Substitutions in an antibody Fv directed at a LytTr domain

The target is a LytTr DNA-binding domain-containing protein from Arcicella, possibly represented here by a single domain.

Target sequence: MNLQPLRPAPFGNFTVKVINLLGKKYLLVPDQAKMRRVLLKDIVRLEGVRNYTLIHLTNGEVMISSRTLKVYDYVLEGADFLRIHKAHLINMKCLHRYEAEGMFAVMQNKDKISISRRKRKDFQDRIAIK

Starting Fv: VH: QVQLQQSGAELSKPGASVKMSCKASGYTFDDIGIHWIKQRPGQGLEWIGYITIELGDTEYNQNFKDKATLTADKSSSTAYMELSSLTSEDSAVYYCARDSLIGLYWGQGTTLTVSS VL: DIQLTQSPSSLAVSAGDNVTMSCKSSQSVLHKSLRRNFLAWYQQKPGQSPKLLIYWASNRHSGVPDRFTGSGSGTDFTLTISRVQVEDLAIYYCHQDLSLDTFGGGTKLEIK

A model of the two together, with the target as the first chain:
Amino acid sequence: MNLQPLRPAPFGNFTVKVINLLGKKYLLVPDQAKMRRVLLKDIVRLEGVRNYTLIHLTNGEVMISSRTLKVYDYVLEGADFLRIHKAHLINMKCLHRYEAEGMFAVMQNKDKISISRRKRKDFQDRIAIK
Amino acid sequence: QVQLQQSGAELSKPGASVKMSCKASGYTFDDIGIHWIKQRPGQGLEWIGYITIELGDTEYNQNFKDKATLTADKSSSTAYMELSSLTSEDSAVYYCARDSLIGLYWGQGTTLTVSS
Amino acid sequence: DIQLTQSPSSLAVSAGDNVTMSCKSSQSVLHKSLRRNFLAWYQQKPGQSPKLLIYWASNRHSGVPDRFTGSGSGTDFTLTISRVQVEDLAIYYCHQDLSLDTFGGGTKLEIK
């Protein structure tokens, strides 16, 4: 009898990526049993927690993804997102202001995000262009 | 939902290397983070590092960076740990454990005995 | 690196007693955005793998009896077992996963 072993349920059936639909950019993110499309403009920032990423949305929702922040850093390369800390990737279109004395990025949702020393130059250069 | 099955007991000689496995089974839509933990006889738990099965992202305890190498094969849903330059201090039970935001879900352990 | 110190290292009690054990971290284990202490307690019975008892300092994992109570915040944490049963004979470990992973040295509970 010639039986092929069945493998367990596949990992990575859900690939994180940016897609264009009708002129709008979405991030495809696994959400429980299906992929969820999230408008890039609705993402305030992404925050790393070990091998998980918290995706903070403009409506106050926080999505939890079992992909590392490095994955999102790579996937969102070329979009207007900037890594400002080991644990923080911010949407530059959601940046409200820079607080120079404490080195904080203040987001439109009032979140106050620390900018690491290694990232300060890049951040300052980026806001000078904007 | 994800169960872990570790490879069987190992008997090794000093100076050798050993590679043990941790197979994940069950169903999930998420990448699986697998931690490795050492427990010497009568001793506590010592974290070695973790690896994600699909993407292969790793972090190591500094004390194990030159001892352990973590790899994964996403097609078989299996994580591996290789221990090099074995000494009697490497004799222990080695657990793999699945990561979650609330904690760890442990495999059954693999016993390694290093003797001359 | 966050270090965890458990005390006592061992204790022996009679069935029906209440016991308390301590876990102290060298740094806060509070995750600011989730507003959760990333501190867990594990039970390891003789010859078995550790099992999750308490997560986020005070939440009982599914199936854990309500006689197990976790408490504390920041750097000081406590596991309390009321009306200890014979099957509670185990080593109890605290664990933090805010910054990498660290285990406490364990508290061995023996039942007379």

The site combines a strand surface (Arg45, Glu47, Val49, Tyr52, Leu54, Ile64), loops bearing Arg50, Asn51 and Ser66 to Thr68, and the helical residues Lys70 and Val71. Numbering is sequential along each chain; antibody residues are marked VH or VL, and unmarked residues are the target's. All structures, and all judgments of whether binding rises, falls or holds, are computed rather than measured. Each design modifies the incumbent, the best design so far.

Design 1. All told, the VH F29L, VL L34T variant is predicted to bind far more weakly than the starting Fv, which remains the incumbent. VH Phe29 in CDR-H1 originally lies against Phe14, Gln32 and Ala33, and VL Leu34 in CDR-L1 against Leu54. Both substitutions reduce nonpolar surface, but the variant has no reliable docked arrangement, and neither can be singled out.

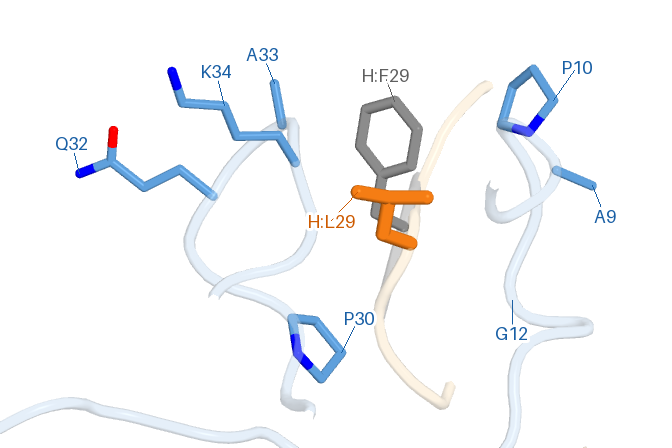
VH F29L near Pro30, Gln32 and Ala33, with the old side chain gray, the new one orange and target residues blue. Here and below, any dashes link polar atoms that lie close in one sampled model; the description keeps to bonds found in a majority of the models.

Design 2. Of the incumbent and the VH D30E, T52I variant, the better predicted binder is the variant, which takes over. VH Glu30 still touches Ser66 but loses the aspartate's hydrogen bond, while VH Ile52 in CDR-H2 keeps the threonine's contact with Asn51. The benefit may be indirect: VH Asp31 gains a salt bridge to Arg67 and hydrogen bonds to Thr68, although VH Asp57 loses its own bond to Thr68.

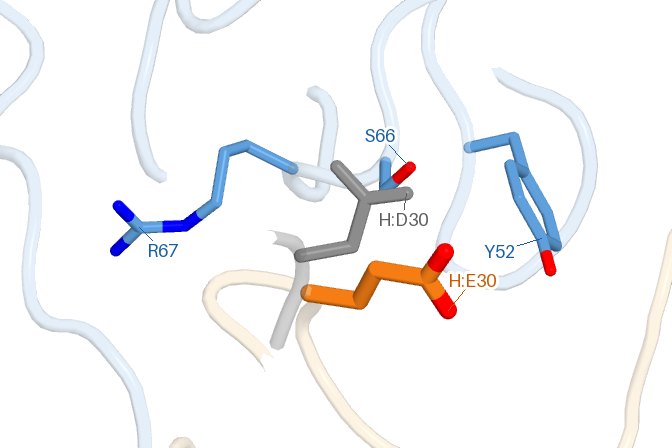
VH D30E with Tyr52, Ser66 and Arg67.

Design 3. Variant VH I32Y, VL L34P is predicted to be strongly affinity-lowering and is discarded. In the incumbent, VH Ile32 grazes Asn51 and VL Leu34 rests against Leu54; the variant cannot be placed with confidence. Tyrosine adds bulk and proline restricts the backbone, so either could disturb its loop.

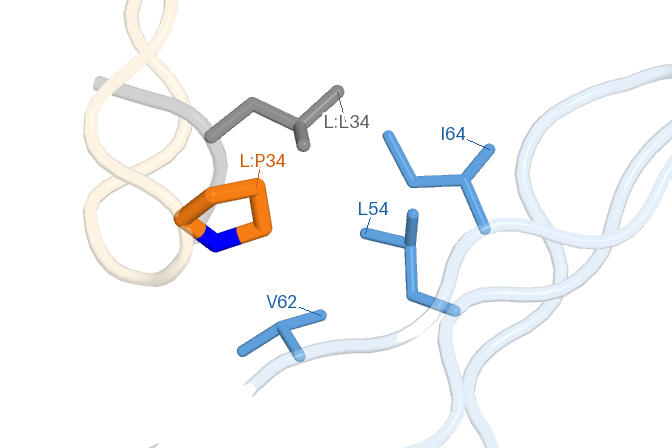
VL L34P with Leu54, Val62 and Ile64.

Design 4. What VH Y50D with S100D produces is much weaker predicted binding, so the incumbent stands. VH Tyr50 in CDR-H2 lies against Arg50, whereas the aspartate finds no lasting partner. In CDR-H3, VH Asp100 touches Tyr52 more fully than the serine does, but a VH Asp31 bond to Thr68 and the VH Leu101 contact with Val49 disappear. Simply adding negative charge near Arg50 appears insufficient.

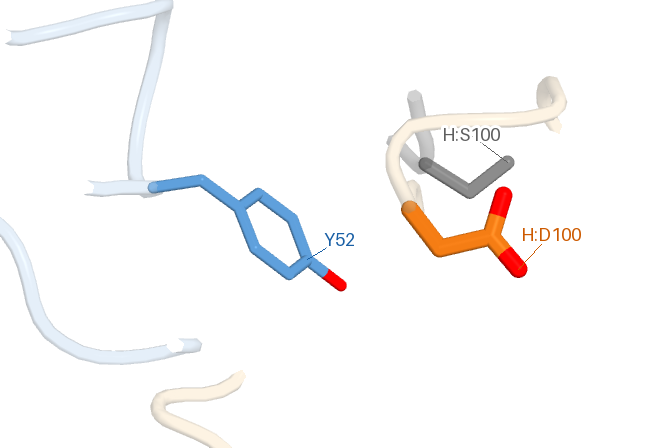
VH S100D beside Tyr52.

Design 5. All told, the VH F29P variant is predicted to bind more strongly and becomes the incumbent. The phenylalanine's contact with Phe14 gives way to a glancing one between proline and Arg67, and VH Glu30 gains a hydrogen bond to Ser66. The aromatic ring is thus dispensable, and the change may help by letting CDR-H1 settle against the Ser66 loop.

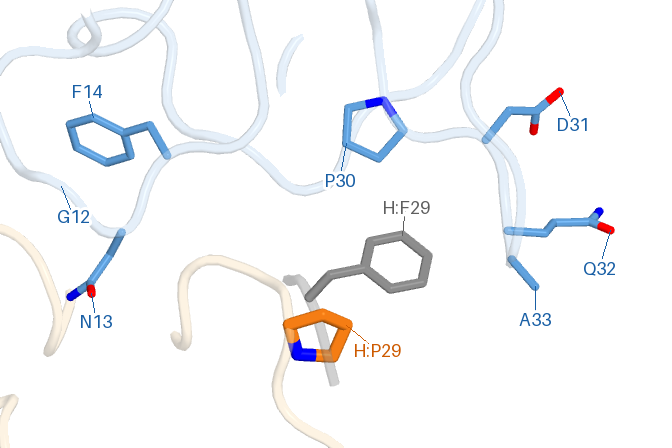
VH F29P with Gly12, Asn13, Phe14 and Pro30.

Design 6. Between the incumbent and the VH G33Y, Y50W, D57Y variant, the prediction favors the incumbent by a wide margin. Before substitution, VH Gly33 skirts Asn51, VH Tyr50 meets Arg50, and VH Asp57 pairs with Lys70. Afterward, no dependable binding geometry emerges. The larger rings may crowd the Arg50–Asn51 loop, though their separate effects are unknown.

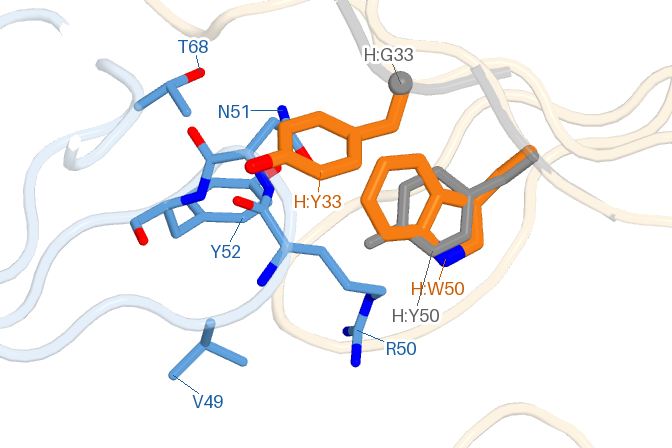
VH G33Y and Y50W, overlaid on the earlier design's pose, with Arg50, Asn51 and Tyr52.

Design 7. Variant VH D31N is predicted to be affinity-lowering and is set aside. VH Asp31 forms a salt bridge with Arg67, hydrogen bonds with the side chain and backbone of Thr68, and backbone bonds with Asn51 and Ser66. Asparagine keeps only the Asn51 bond; the Fv shifts, and VH Glu30 loses its bond to Ser66. Since the two side chains are similar in size, the charged carboxylate is probably what matters.

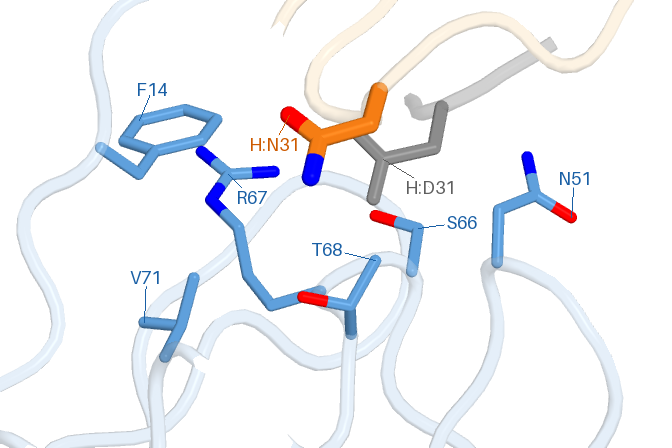
VH D31N with Asn51, Ser66, Arg67 and Thr68.

Design 8. What VH D99N with I102K produces is tighter predicted binding, and both CDR-H3 substitutions are carried forward. VH Asn99 stays against Arg50 but exchanges the aspartate's salt bridge there, and a backbone bond to Tyr52, for a hydrogen bond to Asn51. VH Tyr50 also gains bonds to Asn51, and the VH Pro29 backbone gains one to Arg67. This network may outweigh the losses, which include the salt bridge from VL Asp97 to Arg50. VH residue 102 has no persistent target contact in either form, but an indirect contribution remains possible.

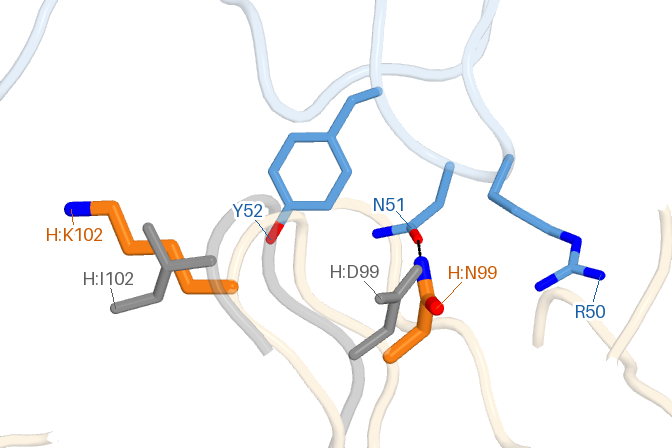
VH D99N and I102K with Arg50, Asn51 and Tyr52.

Design 9. All told, the VH D31I variant is predicted to bind more weakly, leaving the incumbent in place. Isoleucine retains the backbone bond to Asn51 and still leans on Arg67, but the salt bridge and the bonds to Ser66 and Thr68 are gone. As with asparagine, a neutral side chain seems unable to replace the carboxylate.

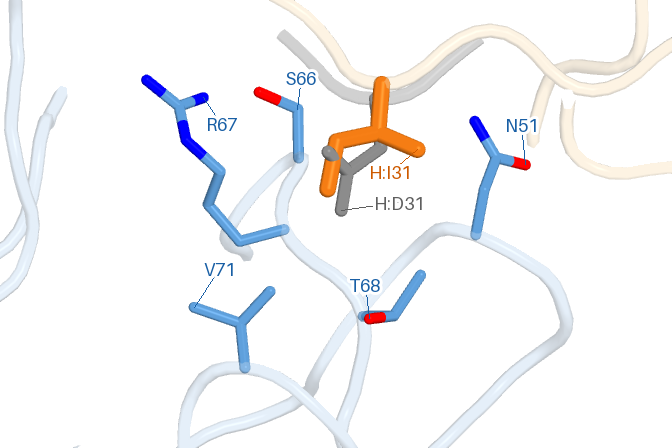
VH D31I with Asn51, Ser66, Arg67 and Thr68.

Design 10. Of the incumbent and the VH I52Q variant, the incumbent is expected to bind far better and is retained. VH Ile52 nestles against Asn51 and Thr68, whereas glutamine holds no consistent contact. The Fv moves, breaking the bonds from VH Pro29 to Arg67 and from VH Tyr50 to the Asn51 side chain. A compact, beta-branched residue, like isoleucine or the original threonine, probably fits better than a long, flexible amide.

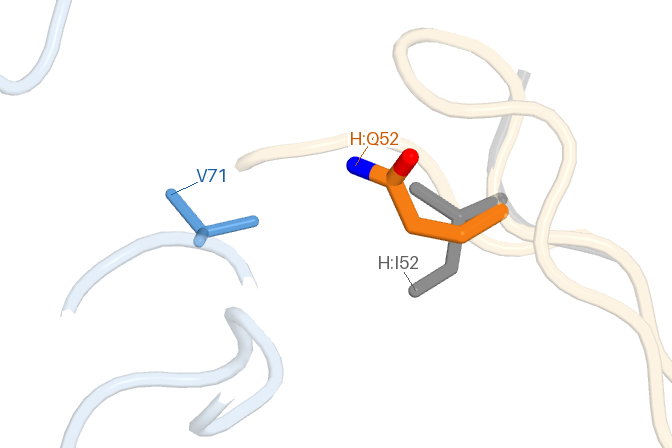
VH I52Q and Val71, with the earlier binder overlaid on the new pose.

Design 11. Variant VH L55Y, E59Y is predicted to be affinity-lowering and is not adopted. In CDR-H2, VH Tyr55 preserves the leucine's contacts with Thr68, Lys70 and Val71 but loses Phe11. VH Tyr59 gives up the glutamate's salt bridges to Arg50 and Lys86 and gains nothing durable. The lost charge is a plausible cause, though its effect is not isolated.

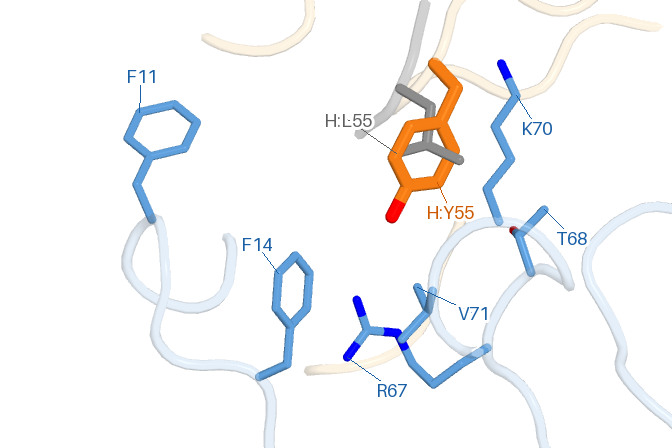
VH L55Y with Phe11, Thr68, Lys70 and Val71.

Design 12. What VH P29K with VL S33L produces is much weaker predicted binding, and the incumbent stays. VH Lys29 lacks the proline's backbone bond to Arg67. In CDR-L1, VL Leu33 reaches His56 but cannot make the serine's side-chain hydrogen bonds to Arg45 and Glu47, and VL His31 loses touch with Val49. Either substitution could be responsible.

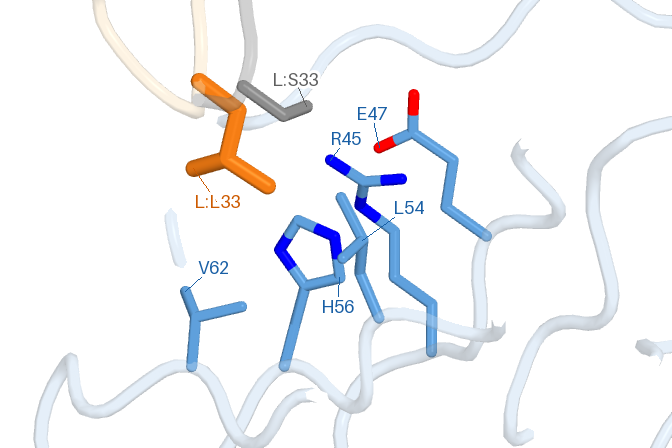
VL S33L with Arg45, Glu47 and His56.

Design 13. All told, the VH P29N, I52V, E54Q variant is predicted to bind more strongly and replaces the incumbent. VH Asn29 trades the backbone bond to Arg67 for light contacts with Asn13 to Thr15, Pro30, Ser66 and Arg67. VH Val52, still beta-branched, only brushes Asn51 and Thr68; VH Gln54 loses the glutamate's faint contact with Phe11; and VH Glu59 parts from Lys86. These contacts do not explain the gain.

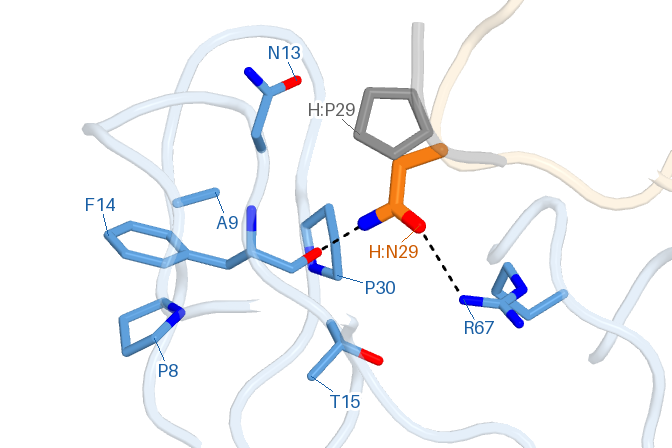
VH P29N with Asn13, Phe14, Thr15, Pro30 and Arg67.

Design 14. Of the incumbent and the VH D57N variant, neither is clearly the better predicted binder, so the incumbent is kept. The aspartate's salt bridge to Lys70 gives way to slight contact with Thr68, and VH Leu55 also separates from Lys70. This ion pair apparently contributes little, perhaps because exposed charges are well solvated by water.

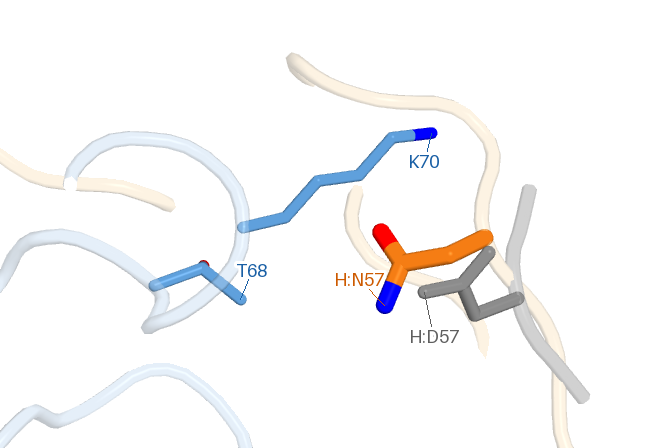
VH D57N with Thr68 and Lys70.

Design 15. Variant VL D97F is predicted to be roughly affinity-preserving and does not displace the incumbent. This CDR-L3 aspartate, once paired with Arg50, now only skims it, and phenylalanine makes no sustained target contact. VH Leu55 again loses Lys70. The tolerance suggests that VL position 97 has become peripheral.

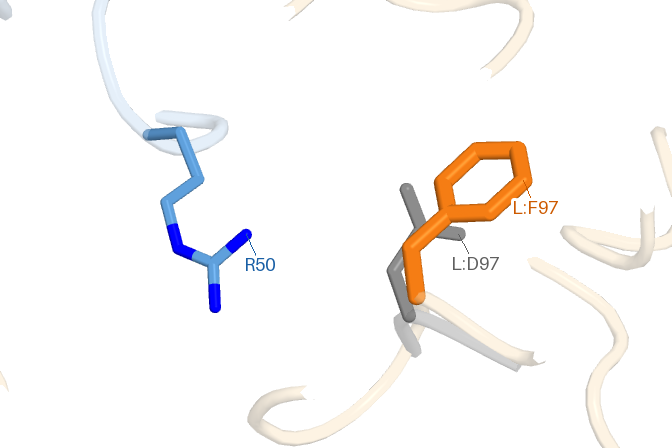
VL D97F with Arg50.

The best overall is design 13, which carries VH F29N, D30E, T52V, E54Q, D99N and I102K with VL unchanged. Its interface is modelled with confidence, and it is predicted to bind far better than the starting Fv.

Final Fv: VH: QVQLQQSGAELSKPGASVKMSCKASGYTNEDIGIHWIKQRPGQGLEWIGYIVIQLGDTEYNQNFKDKATLTADKSSSTAYMELSSLTSEDSAVYYCARNSLKGLYWGQGTTLTVSS VL: DIQLTQSPSSLAVSAGDNVTMSCKSSQSVLHKSLRRNFLAWYQQKPGQSPKLLIYWASNRHSGVPDRFTGSGSGTDFTLTISRVQVEDLAIYYCHQDLSLDTFGGGTKLEIK

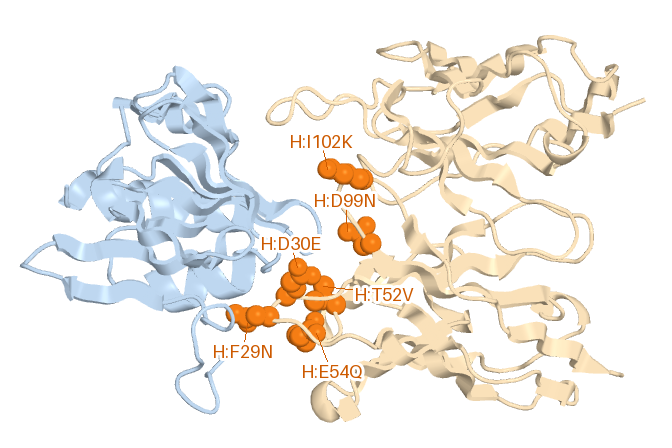
The final complex, with the target pale blue, the Fv pale orange and side chains that differ from the start as orange spheres.

For this target, the predictions most clearly favor a carboxylate at VH 31, facing Arg67 and Thr68, and a compact, beta-branched residue at VH 52. The preferred model also supplies Asn51 with hydrogen-bond partners, VH Tyr50 and VH Asn99, and Arg50 with acidic ones, VH Glu59 and VL Asp101. VH Leu101, VL Leu34 and VL Phe38 cover the nonpolar strand surface, VH Leu55 meets Val71, and polar VL His31 and VL Ser33 bond to the charged patch around Glu47. These roles rest on modelled contacts and, in some cases, combined substitutions, so they are less certain.

The predictions tolerate losing the charge at VH 57 or VL 97, and require no aromatic ring at VH 29. They disfavor asparagine or isoleucine at VH 31, glutamine at VH 52, and the tested combinations that bring larger rings into CDR-H1 and CDR-H2 or replace VH Tyr50, VL Ser33 or VL Leu34.